Target, the bacterial phosphocarrier protein HPr: MPEIIDSKHPEAVVTIRNRKGLHARASAQFVKCAERFKANVTVTRDGVSVGGTSIMGLMMLAAGPGVTLHMSAQGAEGPEAIEALVALVEAGFGEDMCEEI

Starting binder, a nanobody: QVQLVESGGGLVQPGGSLRLSCAASGFTISEYDTTWVRQAPGKGPEWIATIDYDGDEFYADSTKGRFTISRDNAKNTLYLQMTSLKPEDTALYYCARFSGGGYTGEPQDYRGPGTQVTVSS

Predicted structure:
């Protein structure tokens, strides 16, 4: 269940739902979504942080189905960025989802 | 065993072109996302382009329009066609295979030793 975050400190914890995980196509969709907002997005897995606009960084997190990610955003549109990214991730990037999640 | 071997690098003048090759063995290239990355001395790795298993291509802004990723599934080989090369493109270029986070989130991230591209007069 996604964690509700104060709008002054926009963050969320999400779970990867799609079968392929955070592969190249999913990472590109994430970056494209994040770039729409005036916000600096950071994605963290197991203490390793990467920029939300870095496709290579996102792929190197190696987030497969069932993996949780922490997302944070700072900037004028931080809350909007987090809301959109939560929706994207929970929709499995529009791909086949792993039903066990 | 998985192996990636790059070739095609070299010294080229600004404005020139090169085609890099990455011969893959131990896996079927069309079943994975495969990627070109470059690294200049003293800098972190920079993602250049990826072709996913569906054949969709994704490019970094810094090289978009100048570099083209492709693959030949019959030869199990990934390519990077580079044009309009600039001194800033000087780097070690390598290919990488990502599992994309797959089933378990345990990617078998593999890369080759790289091929040097030097753009200089």
């Amino acid at each position: 269940m996604p964690e509700i975050i104060d709008s002054k400190h926009p963050e969320a914890v999400v779970t990867i739902r799609n079968r392929k995980g955070l592969h190249a196509r999913a990472s590109a969709q994430f970056v494209k979504c994040a770039e729409r907002f005036k916000a600096n997005v950071t994605v963290t897995r197991d203490g390793v942080s990467v920029g939300g606009t870095s496709i290579m960084g996102l792929m190197m997190l190696a987030a497969g189905p069932g993996v949780t990610l922490h997302m944070s955003a700072q900037g004028a549109e931080g809350p909007e960025a987090i809301e959109a990214l939560v929706a994207l991730v929970e929709a499995g990037f529009g791909e086949d989802m792993c039903e066990e999640i | 065993q998985v192996q990636l071997v790059e070739s095609g690098g070299g010294l080229v003048q600004p404005g020139g072109s090169l085609r890099l090759s990455c011969a893959a063995s131990g896996f079927t290239i069309s079943e994975y996302d495969t990627t070109w990355v470059r690294q200049a001395p003293g800098k972190g790795p920079e993602w250049i382009a990826t072709i996913d298993y569906d054949g969709d291509e994704f490019y970094a802004d810094s090289t978009k329009g100048r570099f083209t990723i492709s693959r030949d599934n019959a030869k199990n080989t990934l390519y990077l066609q580079m044009t309009s090369l600039k001194p800033e493109d000087t780097a070690l270029y390598y290919c990488a295979r990502f599992s994309g986070g797959g089933y378990t989130g345990e990617p078998q991230d593999y890369r080759g030793p790289g091929t040097q591209v030097t753009v200089s007069s």

The site on HPr combines a hydrophobic helical patch (I55, M56, M59, M60) with nearby A24 and the basic residues R19, K20 and R25. The binder starts with V37, W47 and F98 on the patch and D33, T50 and F58 around target A24. All structures and binding outcomes here are computed, and none is measured. Numbering runs sequentially along each chain and follows no antibody scheme. Each step mutates the best binder so far, called the parent sequence, and is compared with it.

Problem 1. Binder D33 hydrogen-bonds to the backbone of target A24, T50 rests against that alanine, and G100 grazes target K20 and H23. What does D33→N/T50→Y/G100→N do?

Solution. The variant is predicted to bind worse and is dropped. It has no reliable pose, though tyrosine may be too bulky beside target A24.

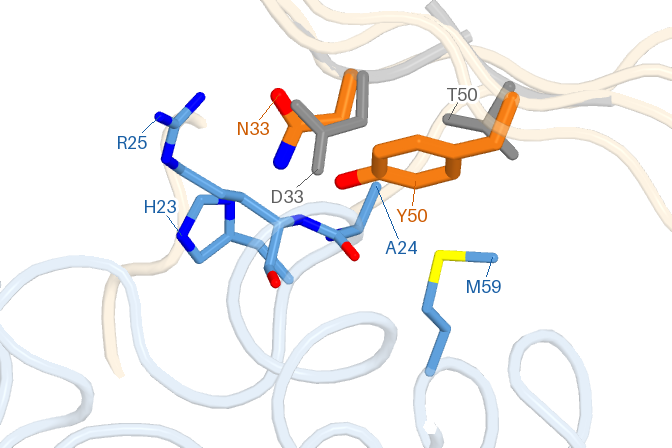
T50→Y/D33→N overlaid on the parent pose near target H23, A24, R25 and M59, with old side chains gray, new ones orange and target residues blue. Each close-up shows one of several predicted models, with close polar atoms joined by dashes; the text counts only contacts that most of the models share.

Problem 2. Binder D56 brushes target R25, and G102 has no steady contact. How does D56→S/G102→R fare?

Solution. Predicted binding is about the same, and the parent sequence stays. The variant's placement is uncertain, so contacts offer no explanation.

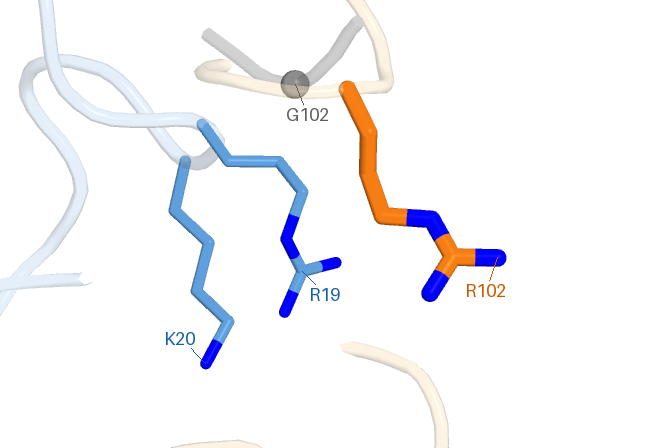
G102→R with target R19 and K20.

Problem 3. Binder T35 just reaches target M59, while F98 lies against target M59 and M60. What follows from T35→Q/F98→V?

Solution. This design is predicted to bind worse and is set aside. No dependable pose emerges. Valine may cover the methionines less well than an aromatic ring, or polar glutamine may suit them poorly.

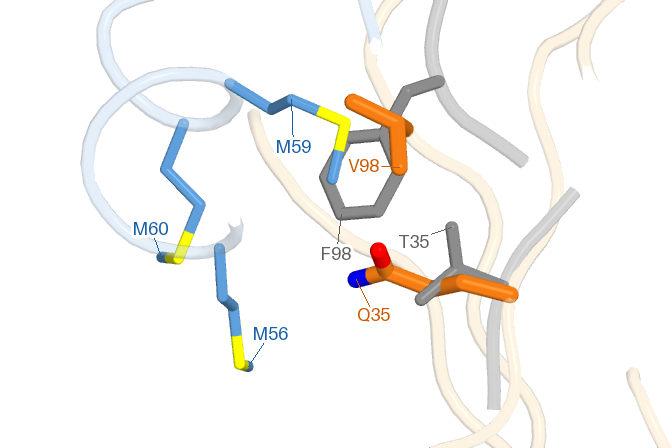
F98→V/T35→Q with target M56, M59 and M60.

Problem 4. Binder E31 has no steady partner, F58 contacts target A24, R25 and A28, and G100 grazes target K20 and H23. What happens with E31→D/F58→Y/G100→R?

Solution. Predicted to bind better, this variant becomes the parent sequence. In a shifted pose, Y58 lies against target H23, A24 and R25, while D31 and R100 make no lasting contact. Binder W47 now reaches target A24, D52 forms a salt bridge with target K20, and Y53 hydrogen-bonds to target R19. The gain may come from better seating of CDR2, the second binding loop, but no single mutation can be credited.

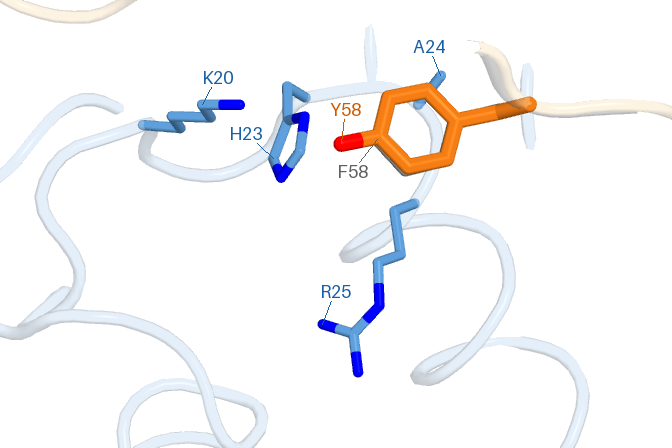
F58→Y with target K20, H23, A24 and R25, the old binder overlaid on the new pose.

Problem 5. In the binder's CDR3 loop, G101 skims target A62 through P65, and G102 shares a backbone hydrogen bond with target A62. What is the effect of G101→D/G102→S?

Solution. The pair is discarded because the variant is predicted to bind worse. Its pose is unresolved, but glycine allows backbone shapes that this turn may need.

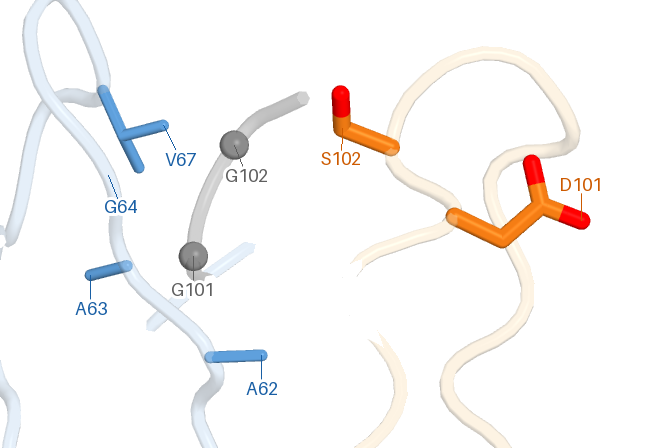
G101→D/G102→S overlaid on the parent pose near target A62, A63, G64 and V67.

Problem 6. Binder D52 pairs with target K20, F98 covers target M56, M59 and M60, and P107 has no steady contact. How does D52→L/F98→L/P107→A compare?

Solution. It is predicted to bind far worse, and the parent sequence stands. There is no trustworthy pose, but losing both a complementary charge and an aromatic ring is a plausible cause.

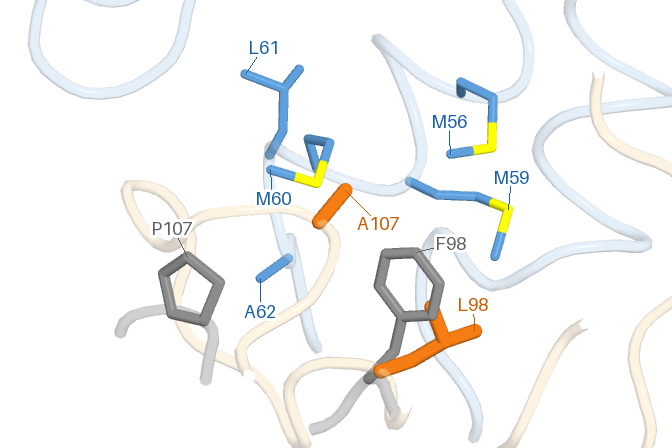
F98→L/P107→A overlaid on the parent pose near target M56 and M59 through A62.

Problem 7. Binder Y53 hydrogen-bonds to target R19 and leans on target K20, with which D56 forms a salt bridge. What does Y53→F/D56→G change?

Solution. The result is predicted to bind worse and is not kept. The pose moves, and neither new residue holds a contact. Binder D54 also loses target R19 and K20, and W47 loses target A24. Removing the hydroxyl and carboxylate together probably loosens CDR2 from this basic loop.

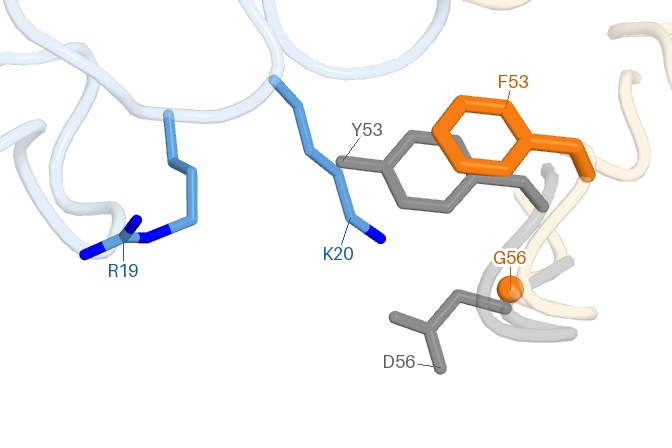
Y53→F/D56→G with target R19 and K20.

Problem 8. Binder G101 skims target A62 through P65, and Y103 has no regular partner. What comes of G101→D/Y103→E?

Solution. The parent sequence remains, since this variant is predicted to bind worse. D101 only brushes target G64, and E103 holds no contact. Such small changes do not explain the result.

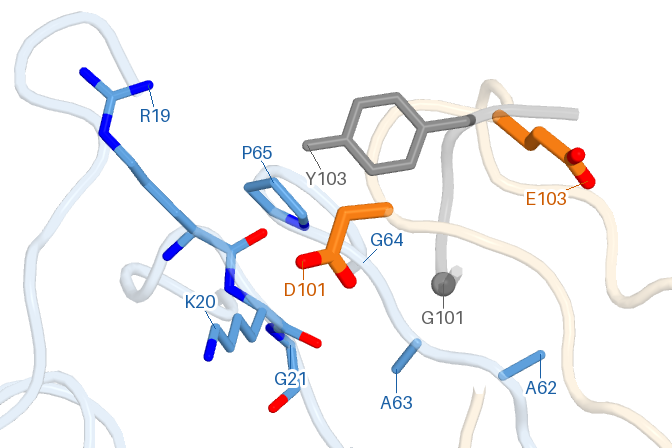
G101→D/Y103→E with target R19 through G21 and A62 through P65.

Problem 9. Binder Y53 engages target R19 and K20, F98 covers the three target methionines, and P107 lacks a steady contact. How does Y53→I/F98→I/P107→V do?

Solution. Predicted to bind worse, it is dropped. Its placement is unreliable, but isoleucine offers neither tyrosine's hydroxyl nor phenylalanine's flat face, and either loss could matter.

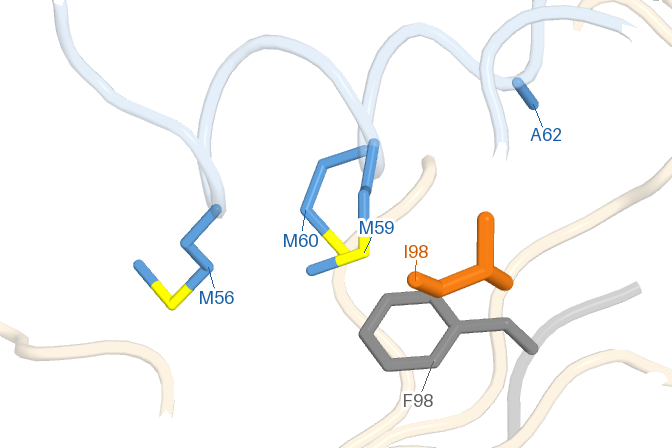
F98→I with target M56, M59, M60 and A62.

Problem 10. Binder P107 lacks a steady contact, and D109 grazes target M60. What happens with P107→I/D109→E?

Solution. This design is predicted to bind far better and becomes the parent sequence. I107 nestles against target R45, V48, M60 and L61, while E109 still only grazes M60. As the pose shifts, binder G102 gains a backbone hydrogen bond with target K20, and T104 bonds to the backbone of target G64 and touches target V67. Binder Y53 and D54 let go of target R19. Isoleucine probably extends the hydrophobic interface, although its effect is not separated from that of E109.

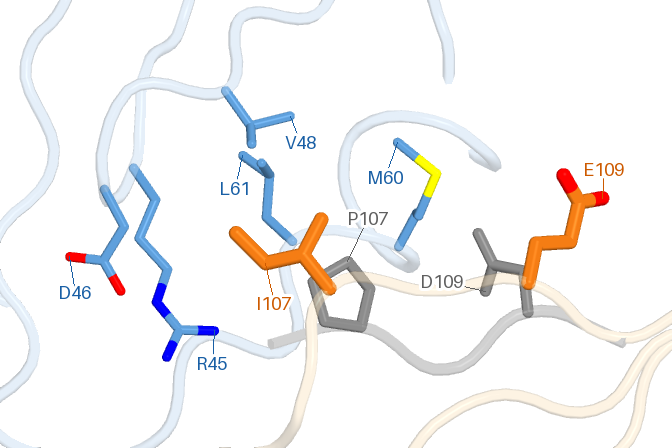
P107→I/D109→E with target R45, D46, V48, M60 and L61, the old binder overlaid on the new pose.

Problem 11. Binder T34 has no steady partner, while I107 sits against target R45, V48, M60 and L61. What does T34→M/I107→P do?

Solution. The variant is predicted to bind worse, so neither mutation is kept. M34 holds no contact, and P107 retains only target M60 and L61. Binder Y53 and D54 regain target R19, but CDR3 trades hydrogen bonds with target G64 and A62 for one with target R45. Proline's shorter reach and constrained backbone may be responsible.

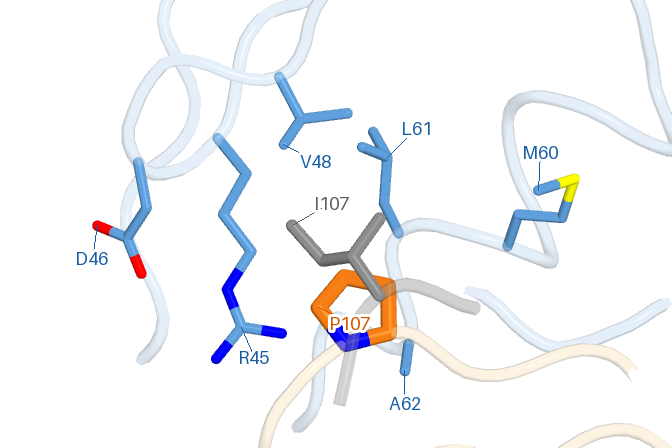
I107→P with target R45, D46, V48 and M60 through A62.

Problem 12. Binder D54 forms a salt bridge with target K20, and I107 occupies the surface around target V48 and L61. How does D54→G/I107→P fare?

Solution. It is predicted to bind far worse and is discarded. No pose is dependable, but the larger drop than in step 11 suggests that D54 contributes.

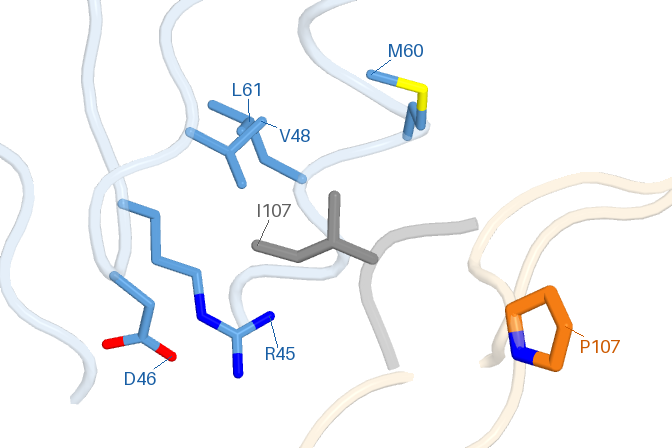
I107→P overlaid on the parent pose near target R45, D46, V48, M60 and L61.

Problem 13. Binder D54 pairs with target K20, and S99 brushes target A62. What follows from D54→G/S99→D?

Solution. With these mutations the nanobody is predicted to bind far worse, and the parent sequence stays. The pose is uncertain. Removing an acid beside the lysine, adding one near the hydrophobic patch, or both could be costly.

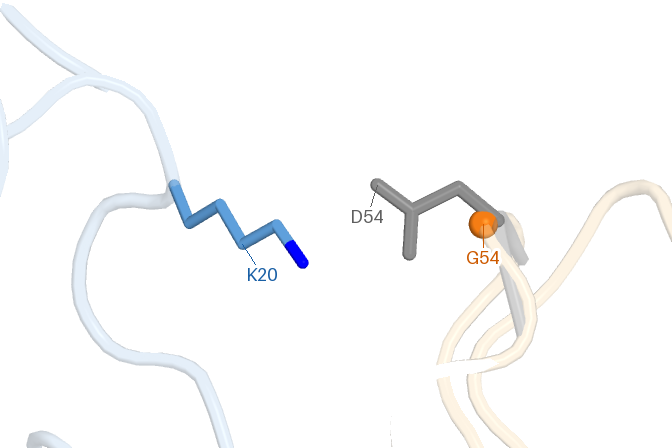
D54→G overlaid on the parent pose near target K20.

Problem 14. Binder I29 has no regular contact, D54 pairs with target K20, and I107 lies by target V48 and L61. What is the effect of I29→F/D54→G/I107→P?

Solution. This combination is predicted to bind far worse and is rejected. It cannot be placed reliably. The outcome resembles step 12, so F29 is not needed to explain it.

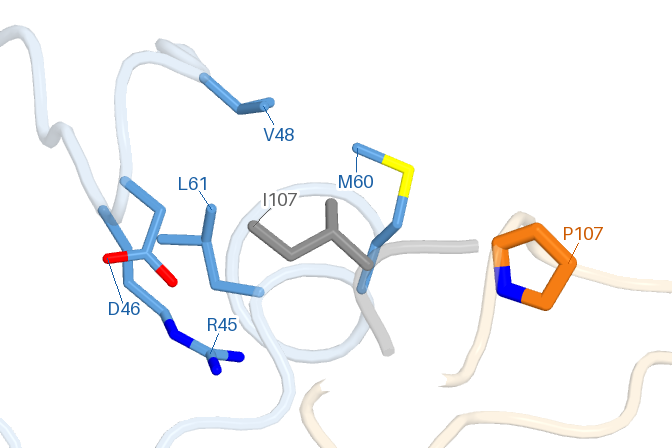
I107→P superposed on the parent pose beside target R45, D46, V48, M60 and L61.

Problem 15. Binder G101 now grazes target K20 and H23, and I107 contacts target R45, V48, M60 and L61. How does G101→D/I107→P compare?

Solution. The parent sequence holds, as the variant is predicted to bind far worse. In the shifted pose, D101 has no steady partner and P107 keeps only target M60. Binder G102 loses target K20, and T104 loses target G64 and V67. Together the mutations probably reshape CDR3.

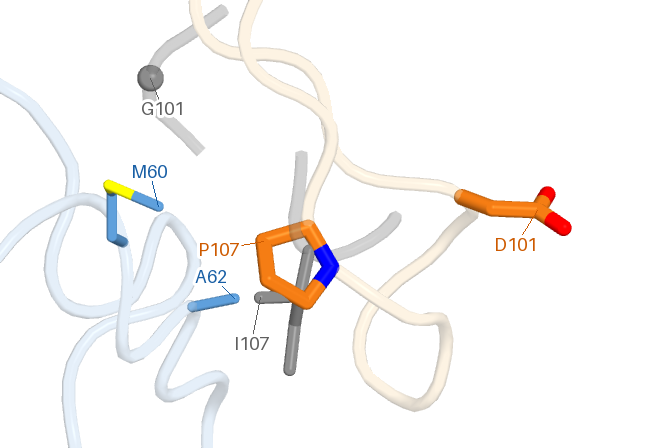
G101→D/I107→P with target M60 and A62, the old binder overlaid on the new pose.

Problem 16. Binder S99 brushes target A62, and I107 rests around target V48 and L61. What comes of S99→D/I107→P?

Solution. Predicted to bind far worse, the design is set aside. The binder moves, leaving D99 without a contact and P107 against target A62 alone. Binder Y58 leaves target A24, and the hydrogen bonds from G102 and T104 disappear. A disturbed CDR3 seems to unsettle the wider interface.

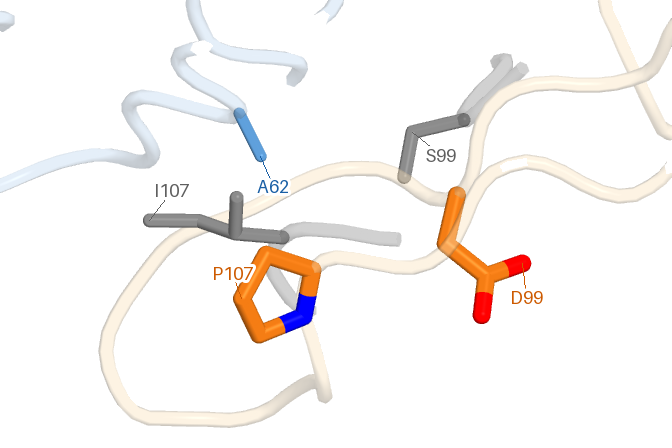
S99→D/I107→P with target A62, the old binder overlaid on the new pose.

Problem 17. Binder I29 has no steady partner, I107 contacts target R45, V48, M60 and L61, and Q108 grazes target M60. What does I29→F/I107→P/Q108→R change?

Solution. The variant is predicted to bind far worse and is not kept. The pose shifts, and neither F29 nor P107 holds a contact. R108 forms a salt bridge with target D46 and touches target A62, but lies near the like charge of target R45. Binder Y53 gains target K20, while T104 and G105 lose hydrogen bonds. The new salt bridge apparently cannot offset the lost CDR3 contacts and possible repulsion.

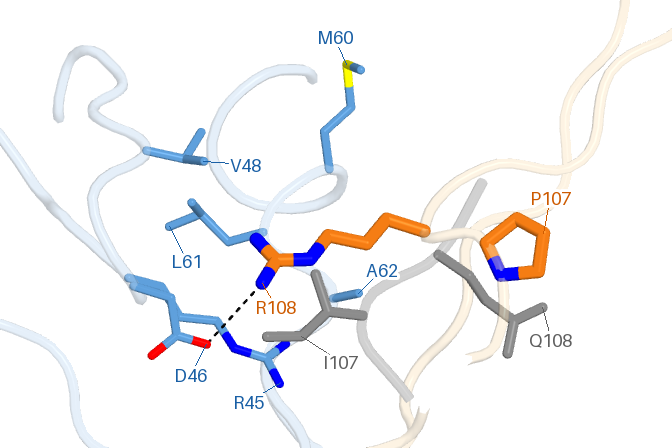
I107→P/Q108→R with target R45, D46, V48 and M60 through A62, the old binder overlaid on the new pose.

The best design overall comes from step 10: QVQLVESGGGLVQPGGSLRLSCAASGFTISDYDTTWVRQAPGKGPEWIATIDYDGDEYYADSTKGRFTISRDNAKNTLYLQMTSLKPEDTALYYCARFSRGGYTGEIQEYRGPGTQVTVSS

It carries E31→D/F58→Y/G100→R/P107→I/D109→E and is predicted to bind far better than the starting nanobody, with moderate confidence in the modelled interface.

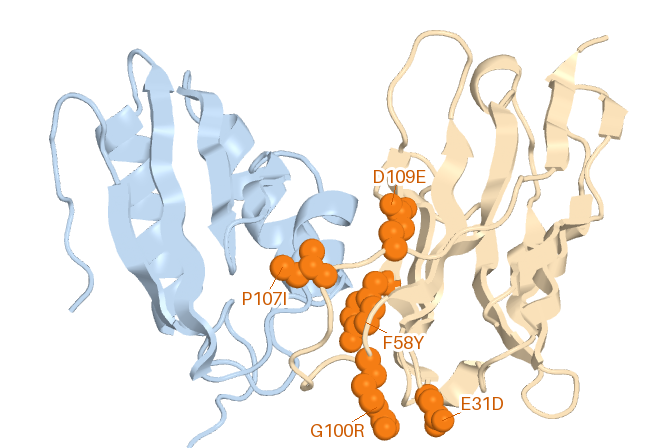
The final complex, with the target pale blue, the binder pale orange and side chains that differ from the start as orange spheres.

The predictions favor a binder that covers HPr's hydrophobic patch and supplies negative charge beside target K20. Binder V37, W47 and aromatic F98 cover the patch, and branched, nonpolar I107 extends that cover to target V48 and L61. The binder acids D52, D54 and D56 surround target K20, although D56 is replaced in one step with little predicted change. Small T50 and aromatic Y58 sit against target A24, while G102, T104 and G105 secure CDR3 through hydrogen bonds involving backbone atoms.

The predictions disfavor variants with proline at binder position 107, aliphatic replacements for F98, or loss of D52, D54 or Y53. The same holds for aspartate at 99 or 101 and, on one example, a bulky ring at 50. Because every step combines mutations, these preferences for individual positions remain inferences.